# Sequence variants of a minibinder against a DUF1273 family protein

The target is a DUF1273 family protein from Pseudomonadota.

Target sequence: MLVSKTRSFDTSGVAMSTEEDARSPNTVVLFSGHMIDAPDRNIPRFPPDKAPAAAAAIADALAKIGVAKGDIAICGGACGGDLLFAEAGLAQGMRLEIYIPFDEPQFLTNSVDFAGGDWHERYLAAKSQATVYVMPEEQGPLPAVENAYERNNQWMLERAARFGDEKVAFVCLWDGEGGDGPGGTKHLMDEARRKSTRIYWLDTRQLRG

Starting binder sequence: SANMTFYPKSDGSIILKLEDDKEKVEIKIDKELVEKLRKSDKFAGELLKAAIKQLKMHGDPELDDFIKNAEEKLKTLQ

Structure prediction before any mutation:
Amino acid sequence: MLVSKTRSFDTSGVAMSTEEDARSPNTVVLFSGHMIDAPDRNIPRFPPDKAPAAAAAIADALAKIGVAKGDIAICGGACGGDLLFAEAGLAQGMRLEIYIPFDEPQFLTNSVDFAGGDWHERYLAAKSQATVYVMPEEQGPLPAVENAYERNNQWMLERAARFGDEKVAFVCLWDGEGGDGPGGTKHLMDEARRKSTRIYWLDTRQLRG
Amino acid sequence: SANMTFYPKSDGSIILKLEDDKEKVEIKIDKELVEKLRKSDKFAGELLKAAIKQLKMHGDPELDDFIKNAEEKLKTLQ
């Protein structure tokens, strides 16, 4: 068995870059939404055959927002909503930032690969065009996967807010059912409303396949 | 094609994991540099630029192709 060796470096000896003028995007779009249903799910929330309709709805929302090349797209990397949003944002020339709540191997297992199909390849394609951030483990191990996604969504909201609340638009793909929604979407919507964030809710119950 | 993943740490530093089909490289970007660059709307690009500068200062010829791939990635962030 061959062992691949990682080379390690430290920038402590690097001269600091000269400060450049800050360049802000016109718009920052934050996304939250359903993953594709697991194959064994009894009651559908987001079955795979609705993915094309969701993609079209997301593209329409970005058009209504008026996104432009160089605007920022912020999402998780999960199969379904996140990757559909990532693809739509890249098609508009947006600068894509992906935030994942676990180290990548665990994330792929829990949030991408379970859905089968081409989602793994689509994740890698999006990543090749994106900046991927892995959530720090500062607060210790998480007790449940859903709590990790809630923390991750809050982290993404805080990132978006640093550009100024007036620049932020929130797109969510959610059926409106079941408490807080995927990754705590209801709480994220409440937080966005407090900051005067524009909200574009794409109701999965209204998607036409 | 270079893949890039950032691991922010609790001490304020960021580990940049950068890899292509031949090499895996980790660059620790210390907290002082991270904080200086954090205000940029091209933050990821600035972090990668600092990483490339370190790799060039190191001067390993075996990394020349890797650095070229990293510079191509940088163009997509600017």

All structures and outcomes described here are computed predictions, not measurements.

1. Y7F is predicted to be deleterious, so the starting sequence remains the working design. Y7, in the binder's first strand, hydrogen-bonds to target D103 and rests against target V134. Phenylalanine keeps the ring but lacks the hydroxyl, suggesting that the hydrogen bond matters, although the variant cannot be placed reliably on the target.

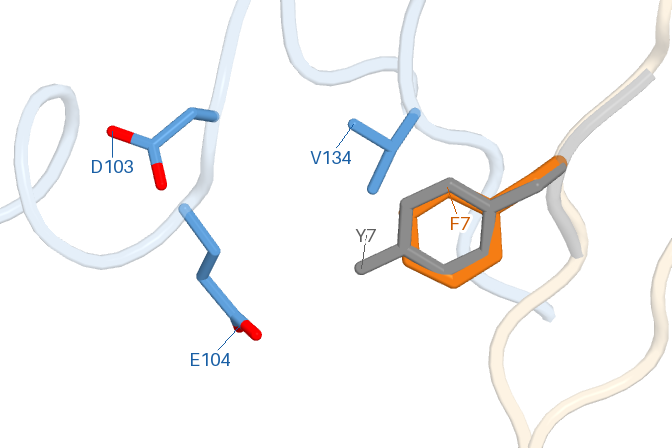
Y7F beside target D103, E104 and V134, with the old side chain in gray, the new in orange and target residues in blue. The close-ups each come from a single predicted structure, whose polar contacts are dashed; the discussion ignores those that don't recur across predictions.

2. M4F+K28R gives a predicted loss and is set aside. In the first strand, M4 only grazes target K127 and T131, while K28, in the third, pairs through its backbone with target F9 and T11 and lies against D10. Both replacements are bulkier, but the modelled complex is too uncertain to show which is responsible.

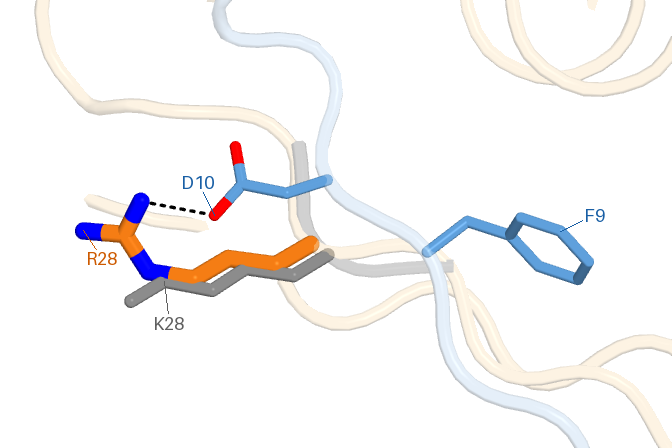
K28R with target F9 and D10.

3. F6A is predicted to be beneficial and enters the working design. Alanine gives up the ring's packing against target T131, but keeps the backbone bonds to target V132 and V134 and the contact with Y133. Binder N3 and K73 now reach target K127, so a smaller side chain may let the first strand and its surroundings settle more closely.

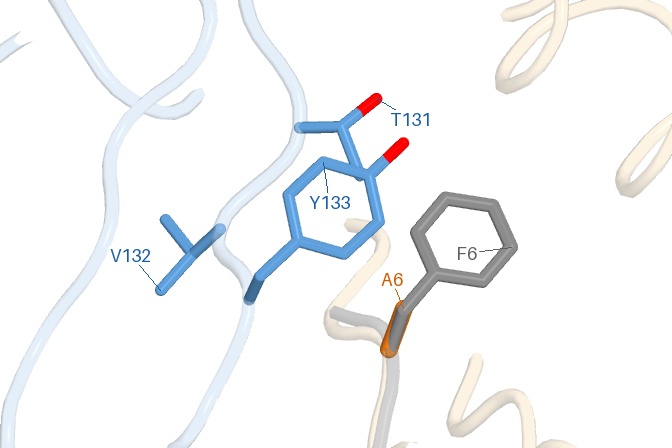
F6A with target T131, V132 and Y133.

4. With T5W the modelled interface deteriorates, and threonine is retained. The indole keeps this first-strand position against target V132 and adds packing and a hydrogen bond to target E104. However, binder N3 leaves target K127 and binder D41 loses its bond to target S24, so accommodating the large ring may disturb the fit elsewhere.

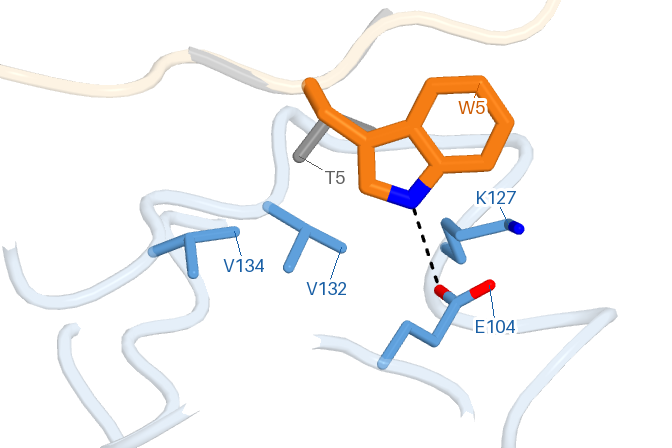
T5W among target E104, K127, V132 and V134.

5. D30S+L63A is predicted to be neutral and is not kept. Shortening L63, in the third helix, removes its packing against target R7 and F9, while the new loop serine makes a backbone hydrogen bond to target T11. The effects may cancel, or both may be small.

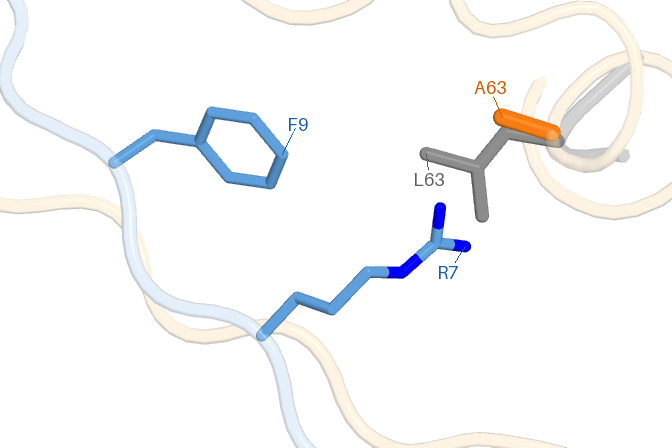
L63A with target R7 and F9.

6. The K9H+S10V variant is expected to be a weaker binder and is dropped. At the end of the first strand, K9 forms a salt bridge with target E138, which the backbone of loop residue S10 also bonds. Mostly uncharged histidine loses the bridge and valine retains only packing, so the loss of polar contact is a plausible cause.

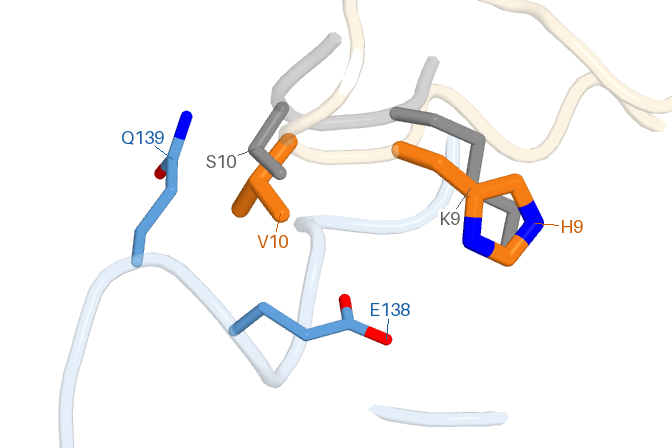
K9H+S10V near target E138 and Q139.

7. K24S+E26A makes no appreciable predicted difference, and the working design stands. Both third-strand positions keep their backbone pairing, which involves target R7 and F9. Serine adds a hydrogen bond to target T6, whereas alanine loses contact with it. These positions appear to contribute chiefly through the main chain.

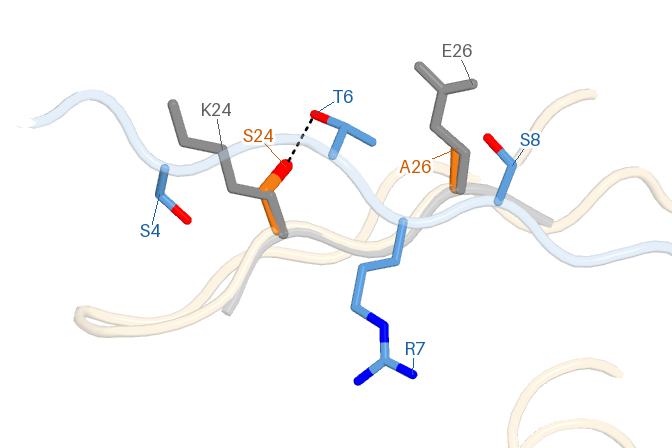
K24S+E26A alongside target S4, T6, R7 and S8.

8. S10K+L77Y is neutral by the model and is not adopted. The loop lysine still touches target E138 but loses serine's backbone bond to it. In the third helix, tyrosine hydrogen-bonds to target T131 and the A130 backbone, which leucine scarcely reaches. These added bonds bring no net benefit.

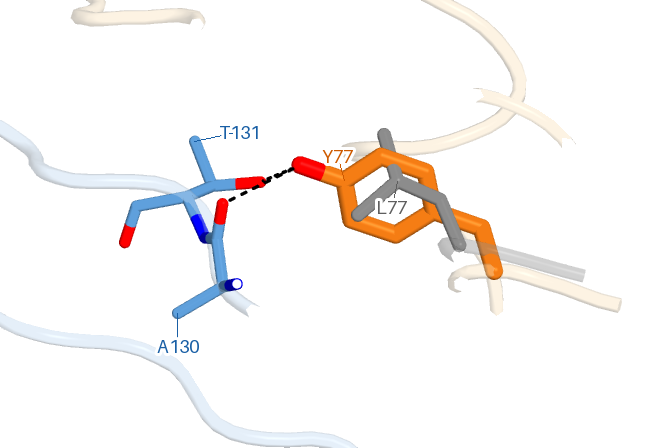
L77Y with target A130 and T131.

9. S10K+Q54A produces a large predicted gain, and both changes are carried forward. K10 has little contact with target E138. In the second helix, Q54 lies against target D10 and V14, whereas alanine meets target T11, as binder I29 and L33 now also do. A smaller residue may let this target segment nestle closer. That reading fits the neutral result with S10K in trial 8, although neither change is tested alone.

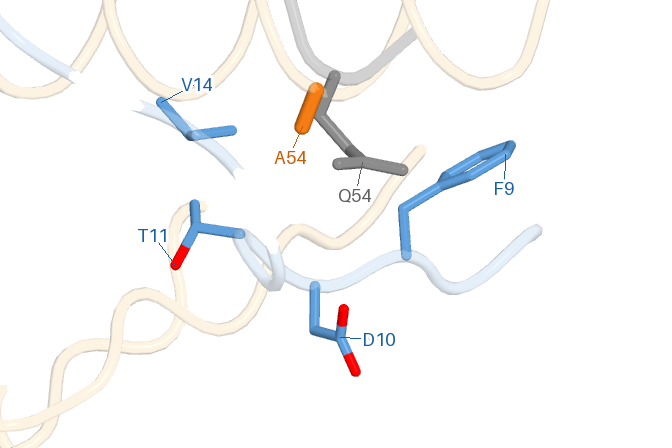
Q54A among target F9, D10, T11 and V14.

10. P8D+D30N leaves predicted binding about the same and is not retained. Unlike proline, aspartate has a backbone NH, and it pairs with target V134, extending the first strand's contacts from target W155 to P136. The loop asparagine hydrogen-bonds to target T11, which D30 only skims. The contacts do not explain why no gain follows.

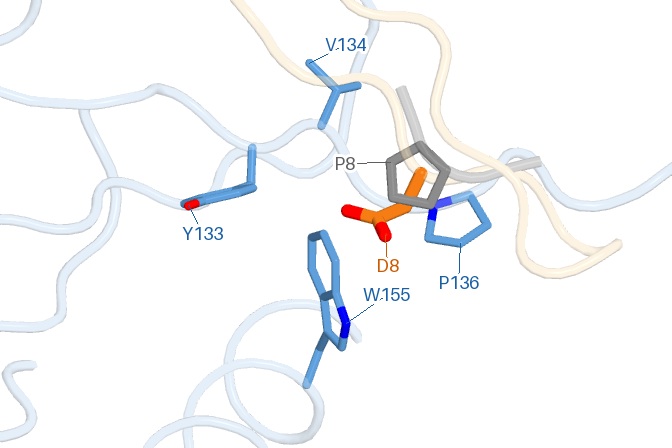
P8D with target Y133, V134, P136 and W155.

11. With T5V+E46M the modelled interface improves, and this variant becomes the working design. Valine loses threonine's hydrogen bond to target K127, but stays against target V132 and keeps a branched shape suited to a strand. In the second helix, methionine removes a negative charge near target E19 while only brushing M16 and S17. Either nonpolar packing or relief of repulsion could account for the gain.

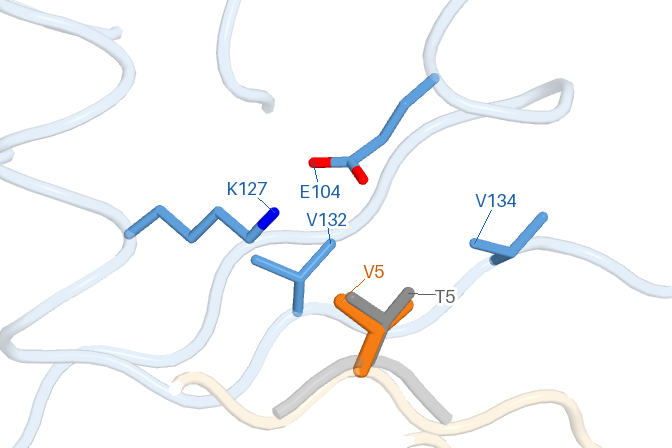
T5V among target E104, K127, V132 and V134.

12. M4W+A50W is predicted to be strongly deleterious and is rejected. Binder W4 touches target T131 but lacks methionine's backbone bond to target V132. In the second helix, A50 meets only target M16, whereas tryptophan spreads across V14 to S17, and binder I29 and L37 lose their packing against the target. Bulk at either site may wedge the surfaces apart.

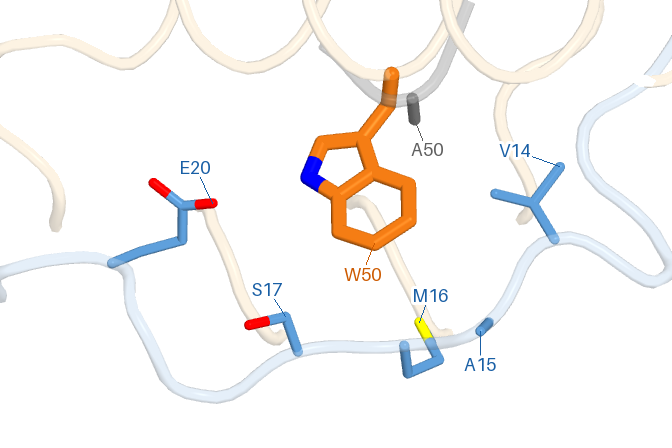
A50W with target V14, A15, M16, S17 and E20.

13. E26N+K53W makes the design less likely to bind, by the model, and is discarded. Asparagine preserves the third strand's backbone pairing but leaves target T6. In the second helix, tryptophan covers target V14 and A15 without lysine's hydrogen bond to the A15 backbone. That bond may matter, since losing the T6 contact is tolerated in trial 7, but the changes are not separated.

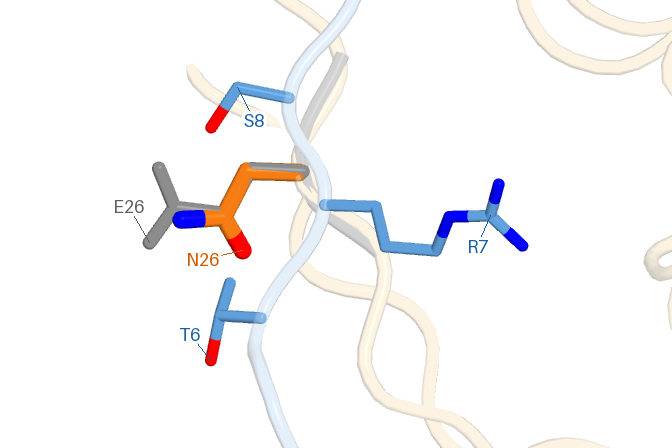
E26N alongside target T6, R7 and S8.

14. D41P+E62I is predicted to be neutral, leaving the working design as it is. Loop residue D41 bonds to target S24 and R95 and touches P25 and F163, all of which proline exchanges for contact with target A22. Position 62, in the third helix, remains marginal to target R7. The contacts offer no clear reason for this tolerance.

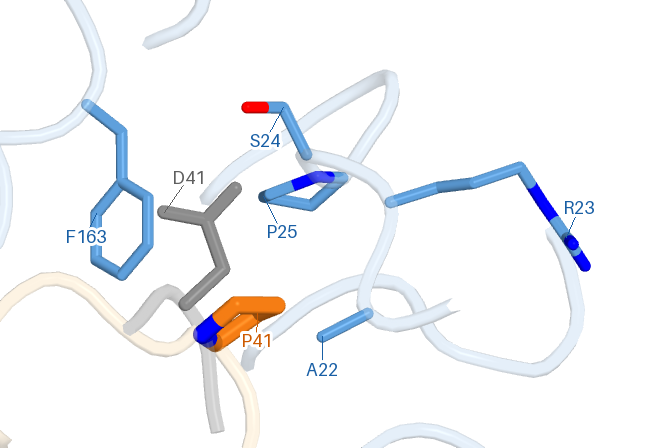
D41P near target A22, R23, S24, P25 and F163.

15. P8A+K73E brings a large predicted loss and is not kept. Alanine makes the same contacts with target V134, P136 and W155 as the aspartate tolerated in trial 10. In the third helix, K73 donates hydrogen bonds to the backbone of target S128 and A130, which glutamate cannot do. Losing this anchor is a plausible cause, though an effect of alanine cannot be excluded, and binder M4 also loses its pairing with target V132.

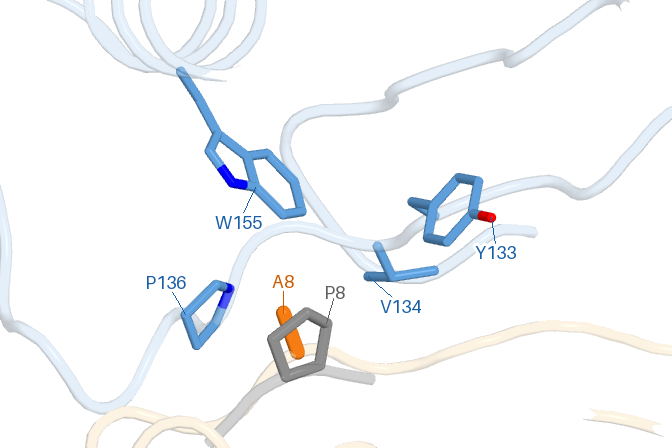
P8A with target Y133, V134, P136 and W155.

16. Y7E+R38D has little predicted effect and is not carried forward. Glutamate stays against target V134 but loses tyrosine's bond to target D103. In the first helix, aspartate replaces a positive charge close to target R162 and forms salt bridges with both R159 and R162. Better charge pairing may be offsetting a cost at position 7, consistent with trial 1.

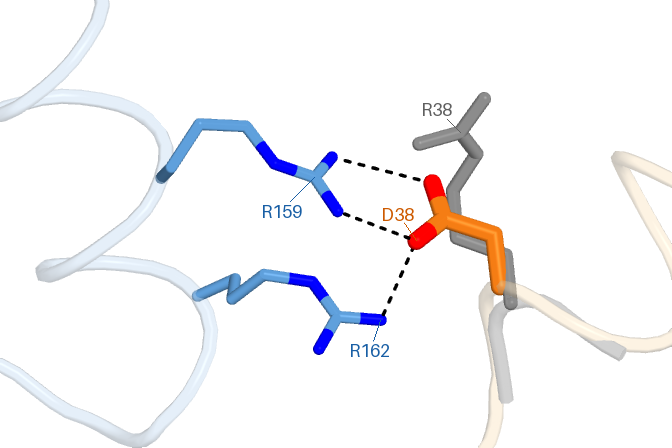
R38D facing target R159 and R162.

17. D41E+F43V is expected to weaken binding, and neither change is retained. The longer loop glutamate stays near target S24 and F163 but loses P25 and R95. Position 43, in the second helix, hardly meets target Y133 and R159 in either form. Because trial 14 tolerates losing the D41 contacts, the interface alone does not explain this result.

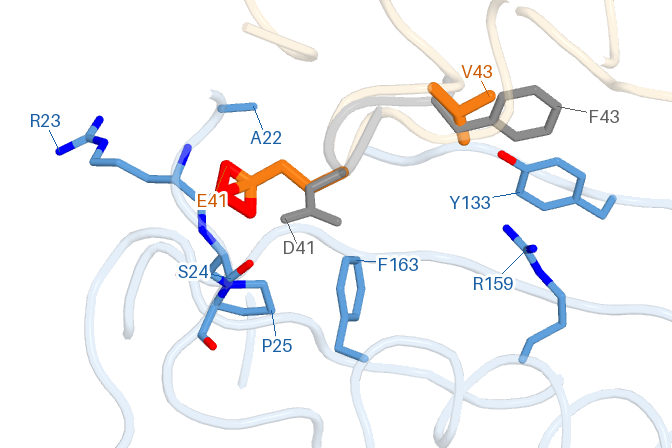
D41E+F43V with target A22, R23, S24, P25, Y133, R159 and F163.

18. A44P+K49I is predicted to be beneficial and joins the working design. Both positions lie in the second helix. Proline keeps alanine's contact with target T131 and adds E97, while isoleucine settles against target M16, which lysine only grazes. Added nonpolar packing may explain the gain, and proline may also stiffen the beginning of the helix, but neither contribution is isolated.

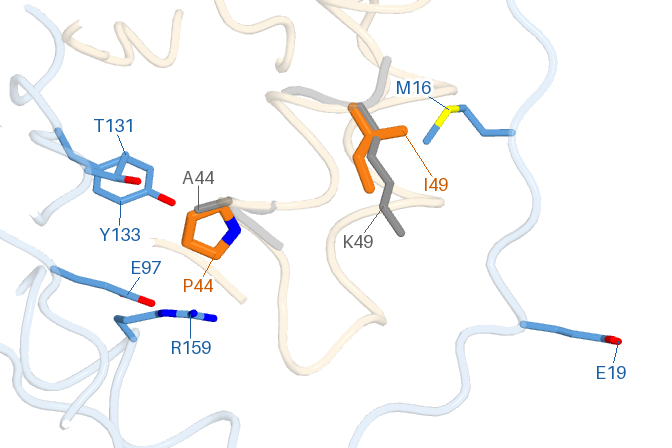
A44P+K49I with target M16, E19, E97, T131, Y133 and R159.

The best design overall is that of trial 18, which carries T5V+F6A+S10K+A44P+E46M+K49I+Q54A. Its interface is modelled with confidence, and it is expected to be a much stronger binder than the starting design.

Final binder sequence: SANMVAYPKKDGSIILKLEDDKEKVEIKIDKELVEKLRKSDKFPGMLLIAAIKALKMHGDPELDDFIKNAEEKLKTLQ

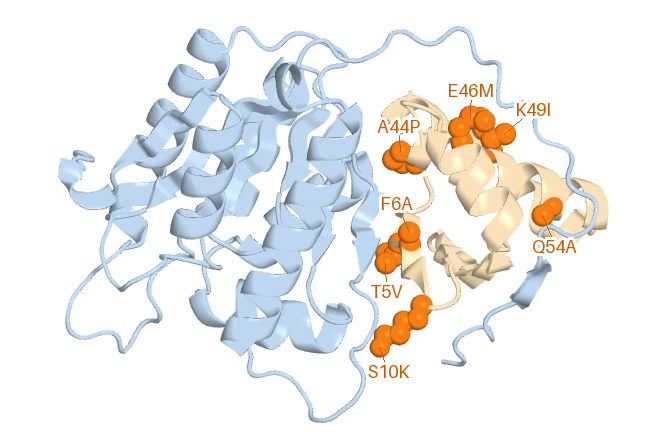
The final complex, with the target in pale blue, the binder in pale orange and side chains that differ from the start as orange spheres.

The predictions favor a binder that pairs with two target strands: binder positions 4 and 6 with target V132 and V134, and positions 24, 26 and 28 with the target segment from R7 to T11. Binder V25, I27, L55, H58 and L63 surround target F9. Alanine is preferred to phenylalanine at position 6, and the best combinations have alanine at 50 and 54, valine at 5, proline at 44, an uncharged residue at 46 and a nonpolar one at 49, against target M16.

The favored designs also keep hydrogen-bond donors at Y7, facing target D103, and at K53 and K73, facing the target backbone, along with K9 near target E138. Most of these preferences are inferred from paired changes. The predictions argue against tryptophan at 5, added bulk at 4 and 50 together, and combinations that remove those lysines. On this target, additional contacts alone do not ensure a predicted gain, and compact side chains that leave room for strand pairing tend to fare better.